# Mutating a minibinder against an archaeal nicotinamidase/pyrazinamidase

The starting design is a 71-residue helical minibinder that rests its first two helices on an archaeal nicotinamidase/pyrazinamidase. Every structure and binding outcome here comes from computation, not experiment.

Target: MKKVLIVVDMINDFVTGKFGSERARNIVPNVCALVTKARKHGVPVIFLCDAHNATDRELGIWGEHAMKGSKGSEIIPELKPEKNDIVIEKQWYSAFVDTQLPEILTQMNVDTLIFTGVSTDICVQNNVASAYFSGYNTIVPRDCTASIDEESYEYSLKYMKNIFGTEISSSDRVF

Starting binder: MTAEEAFAFFVQQARELMDSYLRYLARKGREPPEVTRRSLDRTRRAAVKNFLKFAEKNGMEPDLEELERLQ

Here is the predicted structure of the unmutated complex.
């Protein structure tokens, strides 16, 4: 099994900024630790970052946020990417849409994607869905993801497990 | 939901992902490279595999002749 760690939207606007939350901030130490473990185990790390243009459809739903080139779209300081990490900007919930992610995953010859970050029920779940329909095995360490509330978080984890066969795990069991 | 409707759903999801990837390459002015063929093949196979798993879990009886025709 060849794995990749994917860090979804751990950017300023979703942790401390416009859509930030205590729940998102609380997973930061766990995500940091898991990224460090991935690097030590030779597991590639990919950061996915919302980076919107003014005409993006999501802005009609959520209002202006995570604009390309803005501070809000920058990865939080605690998770600063290292030289071998990959950063992919996305304009949709799923980075499988209109980005280089499918090419990169194929070139890596990976079969298993470990998803972390925010929000469990929005961008994380949508990327898990895309991965499932693309033929990847999916793992979500539940202590490395967060939603705005507990109900959305628990529902999303159950949905991914039941509908996509996602392995719902914990950060201490993925490596 | 019927087995036919479920299969169409899995095929449509795979098609949308493949089309999105091809649109990305076209926007970058790139010809589909060998890695593109491998990515598309994975996604095509996943549609069939995922549908068959879904059908088994839900007690659906897939029409094997139709599945072969649509592949």
């Amino acid at each position: 099994m060849k794995k990749v760690l994917i860090v979804v939207d751990m950017i300023n606007d979703f942790v401390t900024g416009k859509f930030g939350s205590e729940r998102a901030r609380n997973i930061v130490p766990n995500v940091c630790a898991l990224v460090t473990k991935a690097r030590k185990h030779g597991v590639p790390v990919i950061f996915l970052c919302d980076a919107h243009n003014a005409t993006d459809r999501e802005l009609g739903i959520w209002g202006e946020h995570a604009m390309k080139g803005s501070k809000g779209s920058e990865i939080i300081p605690e998770l600063k990417p290292e030289k071998n990490d990959i950063v992919i900007e996305k304009q949709w919930y799923s980075a499988f849409v209109d980005t280089q992610l499918p090419e990169i995953l194929t070139q890596m010859n990976v079969d298993t994607l470990i998803f972390t970050g925010v929000s469990t029920d929005i961008c994380v779940q949508n990327n898990v869905a895309s991965a499932y329909f693309s033929g990847y095995n999916t793992i979500v360490p539940r202590d490395c993801t967060a939603s705005i509330d507990e109900e959305s978080y628990e529902y999303s984890l159950k949905y991914m497990k039941n509908i996509f066969g996602t392995e719902i795990s914990s950060s201490d069991r993925v490596f | 939901m019927t087995a036919e409707e479920a299969f169409a759903f899995f095929v449509q999801q795979a098609r949308e992902l493949m089309d999105s990837y091809l649109r990305y390459l076209a926007r970058k002015g790139r010809e589909p490279p060998e890695v593109t063929r491998r990515s598309l093949d994975r996604t095509r196979r996943a549609a069939v595999k995922n549908f068959l798993k879904f059908a088994e879990k839900n007690g659906m009886e897939p029409d094997l002749e139709e599945l072969e025709r649509l592949q």

The binder's first helix runs from the target's Phe133 to the stretch between Asp98 and Glu103. Its second helix lies across the target's Thr106 and the segment from Tyr132 to Tyr136. Each variant is made from, and compared with, the best design so far.

## Methionine in place of Arg42

Q: Arg42, on the binder's second helix, hydrogen-bonds to the backbone of target Val110 and Gly135 and lies against Ser134 and Tyr136. Does methionine hurt or help predicted binding?

A: It hurts badly, and the mutation is dropped. No reliable bound arrangement emerges. Methionine is long but cannot donate hydrogen bonds, which this site probably requires.

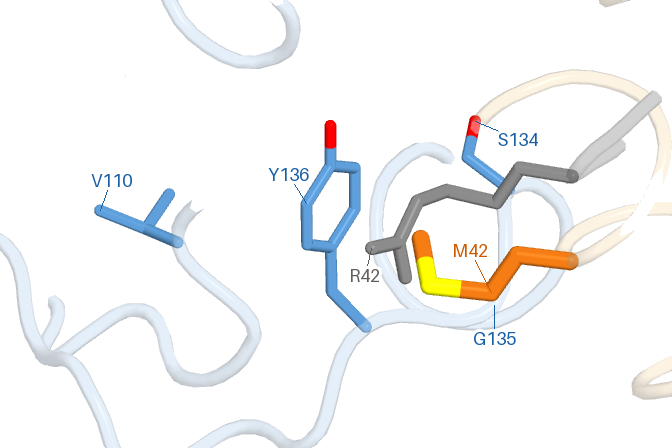
Methionine in place of Arg42 near Val110, Ser134, Gly135 and Tyr136, with the old side chain gray, the new one orange and target residues blue. Only one of the repeated predictions is pictured each time, with dashes for its possible hydrogen bonds; the discussion ignores those that don't recur across predictions.

## Aspartate in place of Tyr21

Q: Tyr21, on the binder's first helix, rests on target Pro102 and Glu103. Is aspartate a predicted gain, loss or wash?

A: A large loss, so tyrosine stays. The binder has no convincing placement. Aspartate likely hurts by removing the ring that covers the proline and bringing negative charge near Glu103.

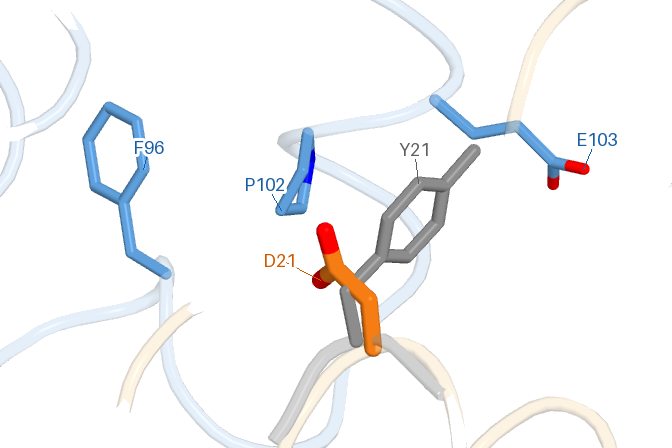
Aspartate in place of Tyr21, with target Phe96, Pro102 and Glu103.

## Leucine in place of Glu68

Q: Glu68, on the binder's third helix, has no lasting contact with the target. Could leucine boost predicted affinity?

A: Yes, it likely does, and the mutation is carried forward. Leucine makes no steady contact either, and binder Arg38 loses its hydrogen bond to the backbone of target Thr106. The contacts do not explain the gain.

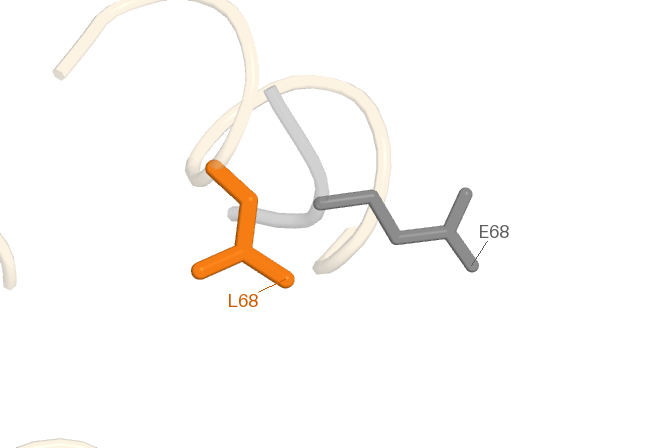
Leucine in place of Glu68, with no target residue near enough to draw.

## Tyrosine in place of Arg38

Q: Arg38, on the binder's second helix, still leans on target Thr106. Would the tyrosine variant bind less well than the best design so far?

A: Yes, less well by prediction, so arginine stays. Tyrosine only grazes Thr106, and binder Thr43 loses contact with target Ser134. A stiff ring may follow this surface less closely than a flexible chain.

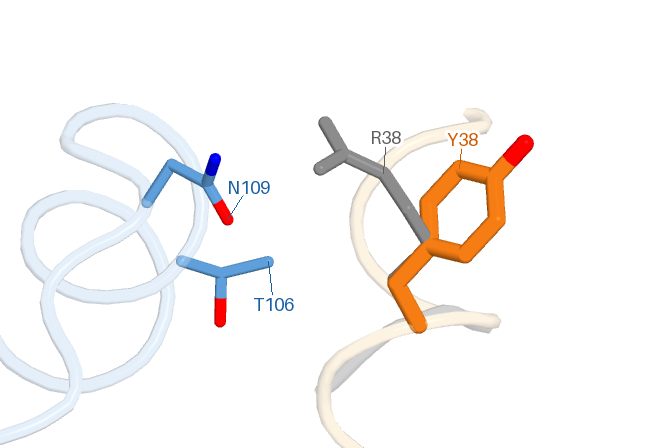
Tyrosine in place of Arg38, with target Thr106 and Asn109.

## Serine in place of Pro33

Q: Pro33, in the loop between the binder's first two helices, makes no steady target contact. What is serine's predicted effect on binding?

A: Positive, and serine joins Leu68 in the best design so far. It too stays clear of the target. Binder Arg38 regains its bond to the Thr106 backbone, while binder Phe9 leaves target Phe133 and binder Asn50 loses its bond to the Tyr132 backbone. A looser loop may let the helices resettle, but these mixed changes give no clear explanation.

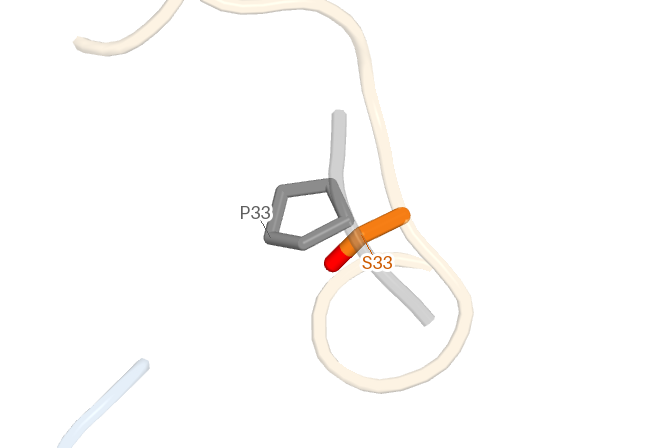
Serine in place of Pro33, with no target residue within drawing range.

## Lysine in place of Leu17

Q: Leu17, on the binder's first helix, nestles against target Ser130 and Phe133. Could lysine cost the binder some of its grip?

A: Yes, the predicted grip loosens sharply, and leucine stays. No dependable complex forms in the model. The site probably needs leucine's close, nonpolar fit, and lysine changes the shape while adding a charge that is costly to bury.

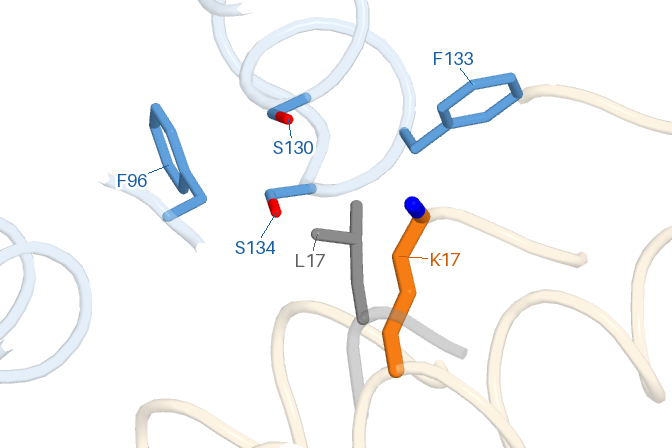
Lysine in place of Leu17, with target Phe96, Ser130, Phe133 and Ser134.

## Alanine in place of Arg42

Q: Binder Arg42 reaches the backbone of target Val110 and Gly135, passing Ser134 and Tyr136. Does alanine hurt or help predicted binding?

A: It hurts greatly and is discarded. Alanine just brushes Ser134. Binder Arg38 lets go of target Thr106, and binder Val35 of Glu103. Binder Phe9 and Asn50 recover their earlier contacts and binder Ser39 bonds to Thr106, but these apparently cannot replace arginine's backbone hydrogen bonds.

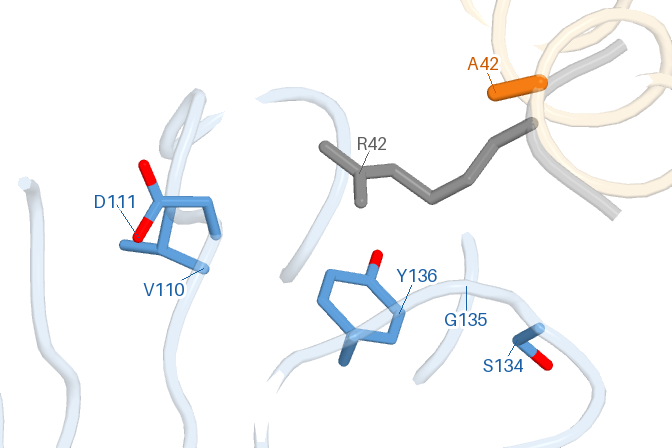
Alanine in place of Arg42, with target Val110, Asp111, Ser134, Gly135 and Tyr136.

## Valine in place of Ala14

Q: Ala14, on the binder's first helix, lightly touches target Phe133. Is valine a predicted gain, loss or wash?

A: A wash, so alanine stays. Valine does pack against Phe133, but other binder residues already cover that ring, so more contact may add little.

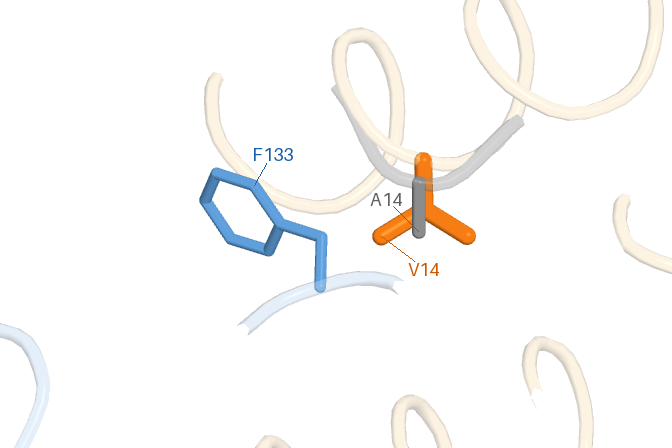
Valine in place of Ala14, with target Phe133.

## Threonine in place of Val35

Q: Val35, early in the binder's second helix, sits against target Glu103, Thr106 and Gln107. Could threonine boost predicted affinity?

A: Yes, it likely does, and it is kept alongside Ser33 and Leu68. Threonine holds on to Glu103 and Thr106 but not Gln107. Binder Phe9 returns to target Phe133, and binder Asn50 again bonds to the Tyr132 backbone. A similarly shaped side chain with a hydroxyl may suit these polar neighbours better.

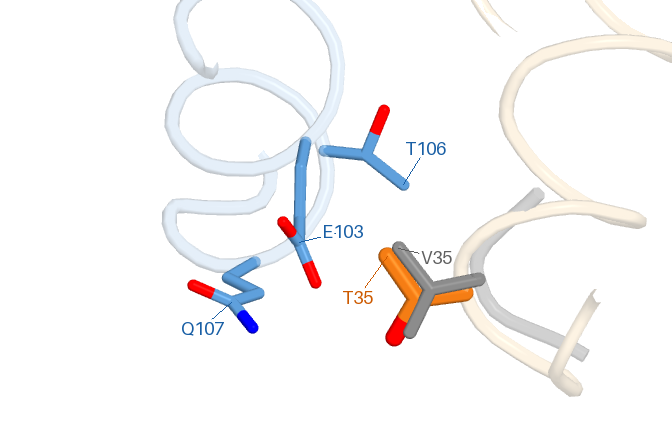
Threonine in place of Val35, with target Glu103, Thr106 and Gln107.

## Leucine in place of Ala46

Q: Ala46, on the binder's second helix, skims target Tyr132, Phe133, Ser134 and Gly135. Would the leucine variant bind less well than the best design so far?

A: Yes, far less well by prediction, so alanine stays. The model finds no trustworthy placement. The helix probably passes too close to the target here to fit a larger side chain.

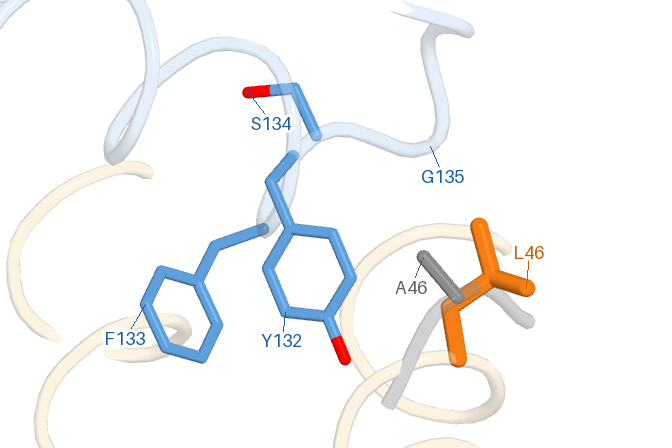
Leucine in place of Ala46, with target Tyr132, Phe133, Ser134 and Gly135.

## Valine in place of Ala46

Q: Binder Ala46 again faces the target from Tyr132 to Gly135, touching it only lightly. What is the predicted effect of valine, which is smaller than leucine?

A: Strongly negative, and it is set aside. Again no reliable complex emerges. Alanine's light touch seems to mark a tight clearance rather than a cavity to fill.

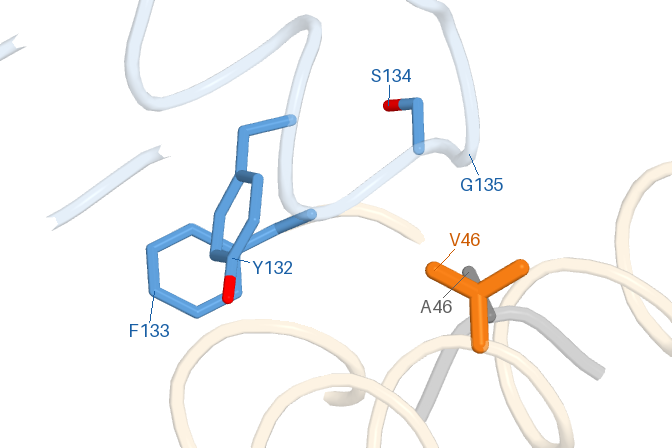
Valine in place of Ala46, with target Tyr132, Phe133, Ser134 and Gly135.

## Leucine in place of Phe9

Q: Phe9, on the binder's first helix, meets target Phe133. Could leucine cost some grip?

A: Yes, the modelled grip loosens, and phenylalanine stays. Leucine keeps no steady target contact, probably because it lacks the reach to meet the ring.

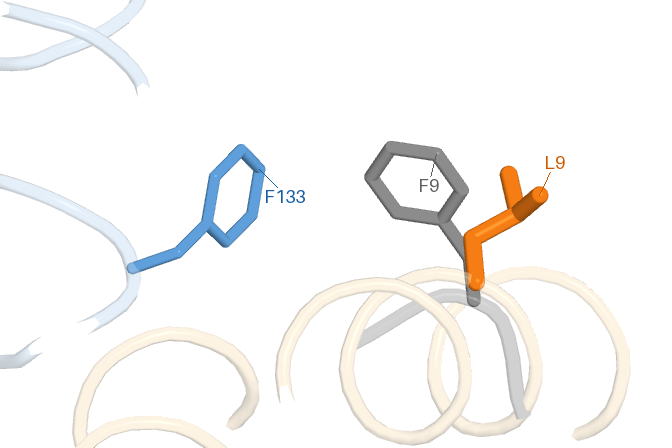
Leucine in place of Phe9, with target Phe133.

## Leucine in place of Tyr24

Q: Tyr24, late in the binder's first helix, lies across target Asp98, Thr99 and Gln100. Does leucine hurt or help predicted binding?

A: It hurts severely and is not kept. The binder's position becomes uncertain. A broad ring with a polar tip likely suits this polar stretch better than a shorter, purely greasy side chain.

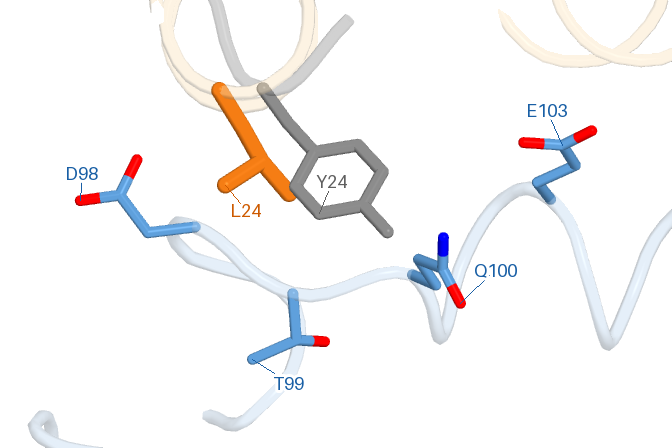
Leucine in place of Tyr24, with target Asp98, Thr99, Gln100 and Glu103.

## Serine in place of Asn50

Q: Asn50, on the binder's second helix, rests against target Tyr132 and hydrogen-bonds to its backbone. Is serine a predicted gain, loss or wash?

A: A loss, so asparagine stays. Serine hardly touches Tyr132, and binder Arg42 loses its bond to the backbone of target Val110. Serine is polar but probably too short to bridge the gap.

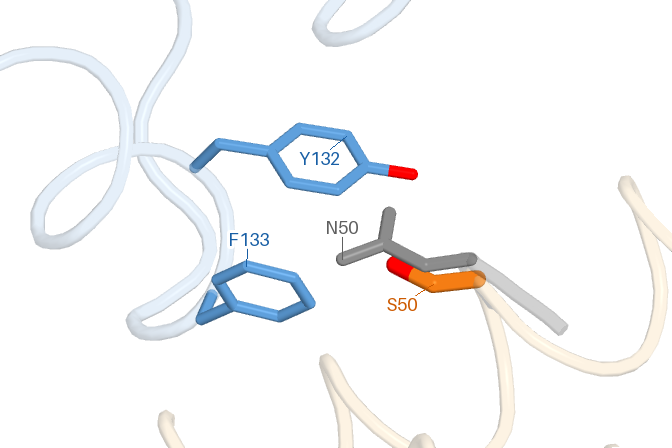
Serine in place of Asn50, with target Tyr132 and Phe133.

## Alanine in place of Gln13

Q: Gln13, on the binder's first helix, lies against target Phe133. Could alanine boost predicted affinity?

A: No, it likely reduces binding, and glutamine stays. Alanine still contacts Phe133, and binder Arg38 even gains a hydrogen bond to target Asn109. The contacts alone do not explain the loss, though glutamine may cover more of the ring.

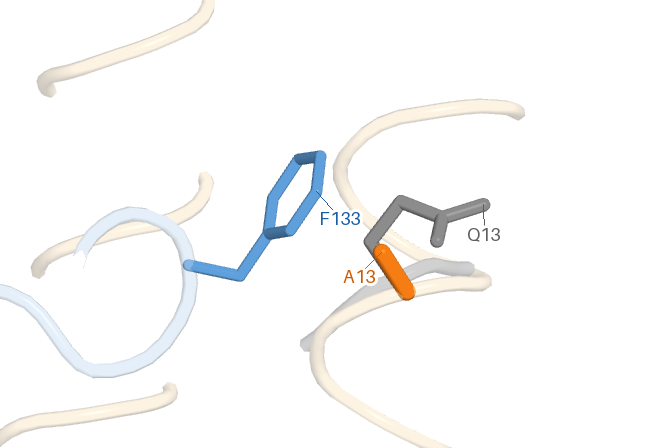
Alanine in place of Gln13, with target Phe133.

## Valine in place of Phe10

Q: Phe10, on the binder's first helix, presses on target Tyr132 and Phe133. Would the valine variant bind less well than the best design so far?

A: Yes, much less well by prediction, so phenylalanine stays. Valine only grazes Phe133, and binder Asn50 shifts its hydrogen bond from the backbone of Tyr132 to the side chain. Losing the aromatic packing is the likely cause.

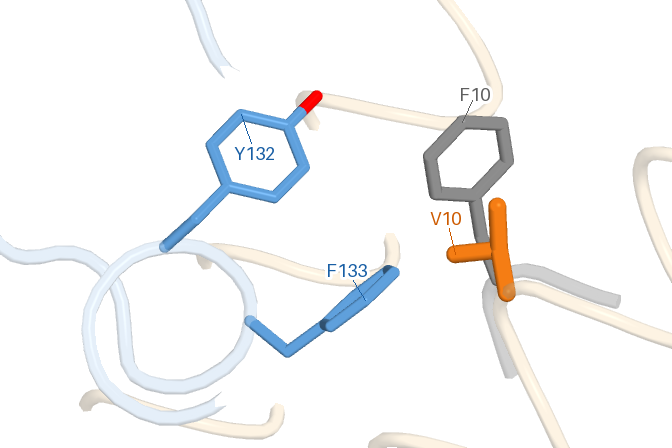
Valine in place of Phe10, with target Tyr132 and Phe133.

## Glutamate in place of Arg42

Q: Binder Arg42 bonds to the backbone of target Val110 and Gly135 and packs along Ser134 and Tyr136. What is glutamate's predicted effect?

A: Strongly negative, and arginine stays. No credible bound position is found. Like methionine and alanine, glutamate cannot donate hydrogen bonds to backbone oxygens, and nearby target Asp111 may also repel it.

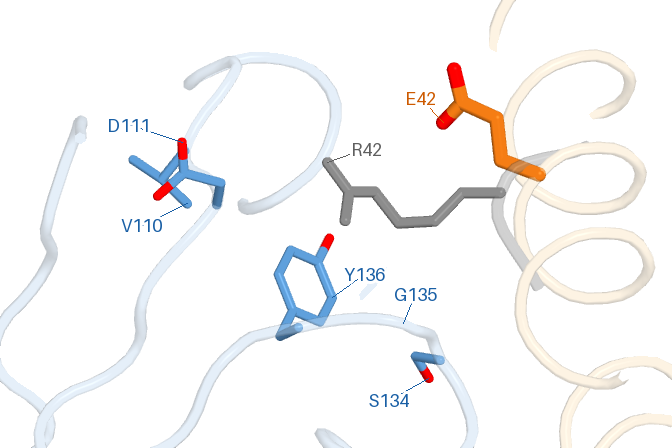
Glutamate in place of Arg42, with target Val110, Asp111, Ser134, Gly135 and Tyr136.

## Phenylalanine in place of Leu17

Q: Binder Leu17 fits against target Ser130 and Phe133. Could phenylalanine cost some grip?

A: Yes, the predicted grip loosens greatly, and leucine stays. The model cannot place the binder with confidence. Since both lysine and a nonpolar ring fare poorly, size and shape probably matter here as well as greasiness.

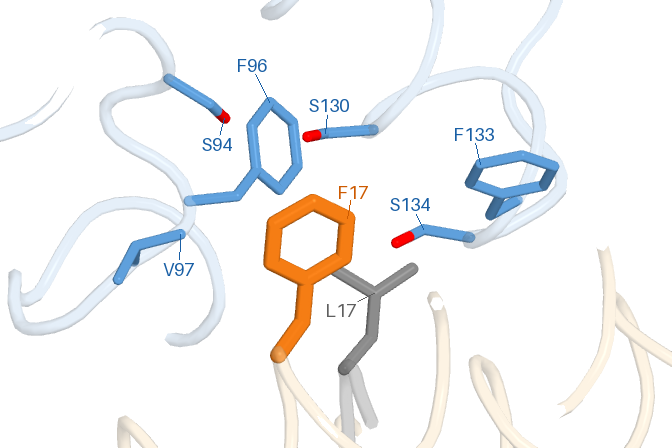
Phenylalanine in place of Leu17, with target Ser94, Phe96, Val97, Ser130, Phe133 and Ser134.

## The resulting design and what this target wants

The best design overall carries serine in place of Pro33, threonine in place of Val35 and leucine in place of Glu68. It is predicted to bind far better than the start, with a confidently modelled interface.

Final binder: MTAEEAFAFFVQQARELMDSYLRYLARKGREPSETTRRSLDRTRRAAVKNFLKFAEKNGMEPDLEELLRLQ

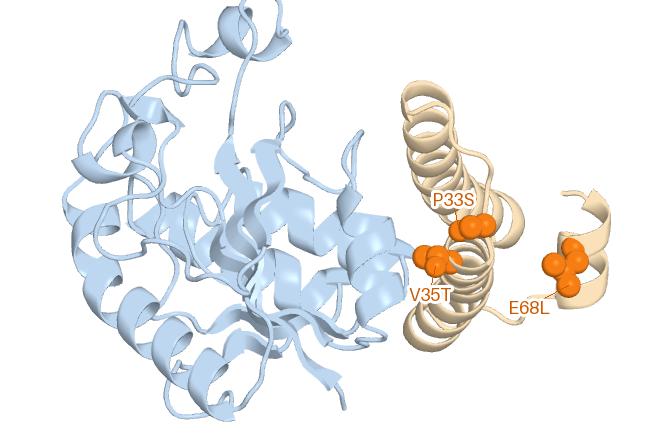
The whole final complex, with the target pale blue, the binder pale orange and the side chains that differ from the start as orange spheres.

Around the target's Phe133, the predictions favor aromatic rings at binder positions 9 and 10, glutamine at 13 and leucine at 17. Further along that helix they favor Tyr21 over the target's Pro102 and Glu103, and Tyr24 across Asp98 to Gln100. Binder Arg27 and Arg30 form salt bridges with target Asp98 and Glu103, though neither arginine is varied here.

On the binder's second helix, the predictions favor side chains that hydrogen-bond to the target's backbone: Arg42 above all, to Val110 and Gly135, then Asn50 to Tyr132 and Arg38 to Thr106. They also prefer polar threonine at binder position 35 and small alanine at 46. Ser33 and Leu68 help without steady target contact, for reasons that remain unclear.

The predictions argue against replacing the binder's Arg42, enlarging Ala46, putting charge or bulk at Leu17, shortening Gln13 or Asn50, and trading its interface rings for smaller side chains.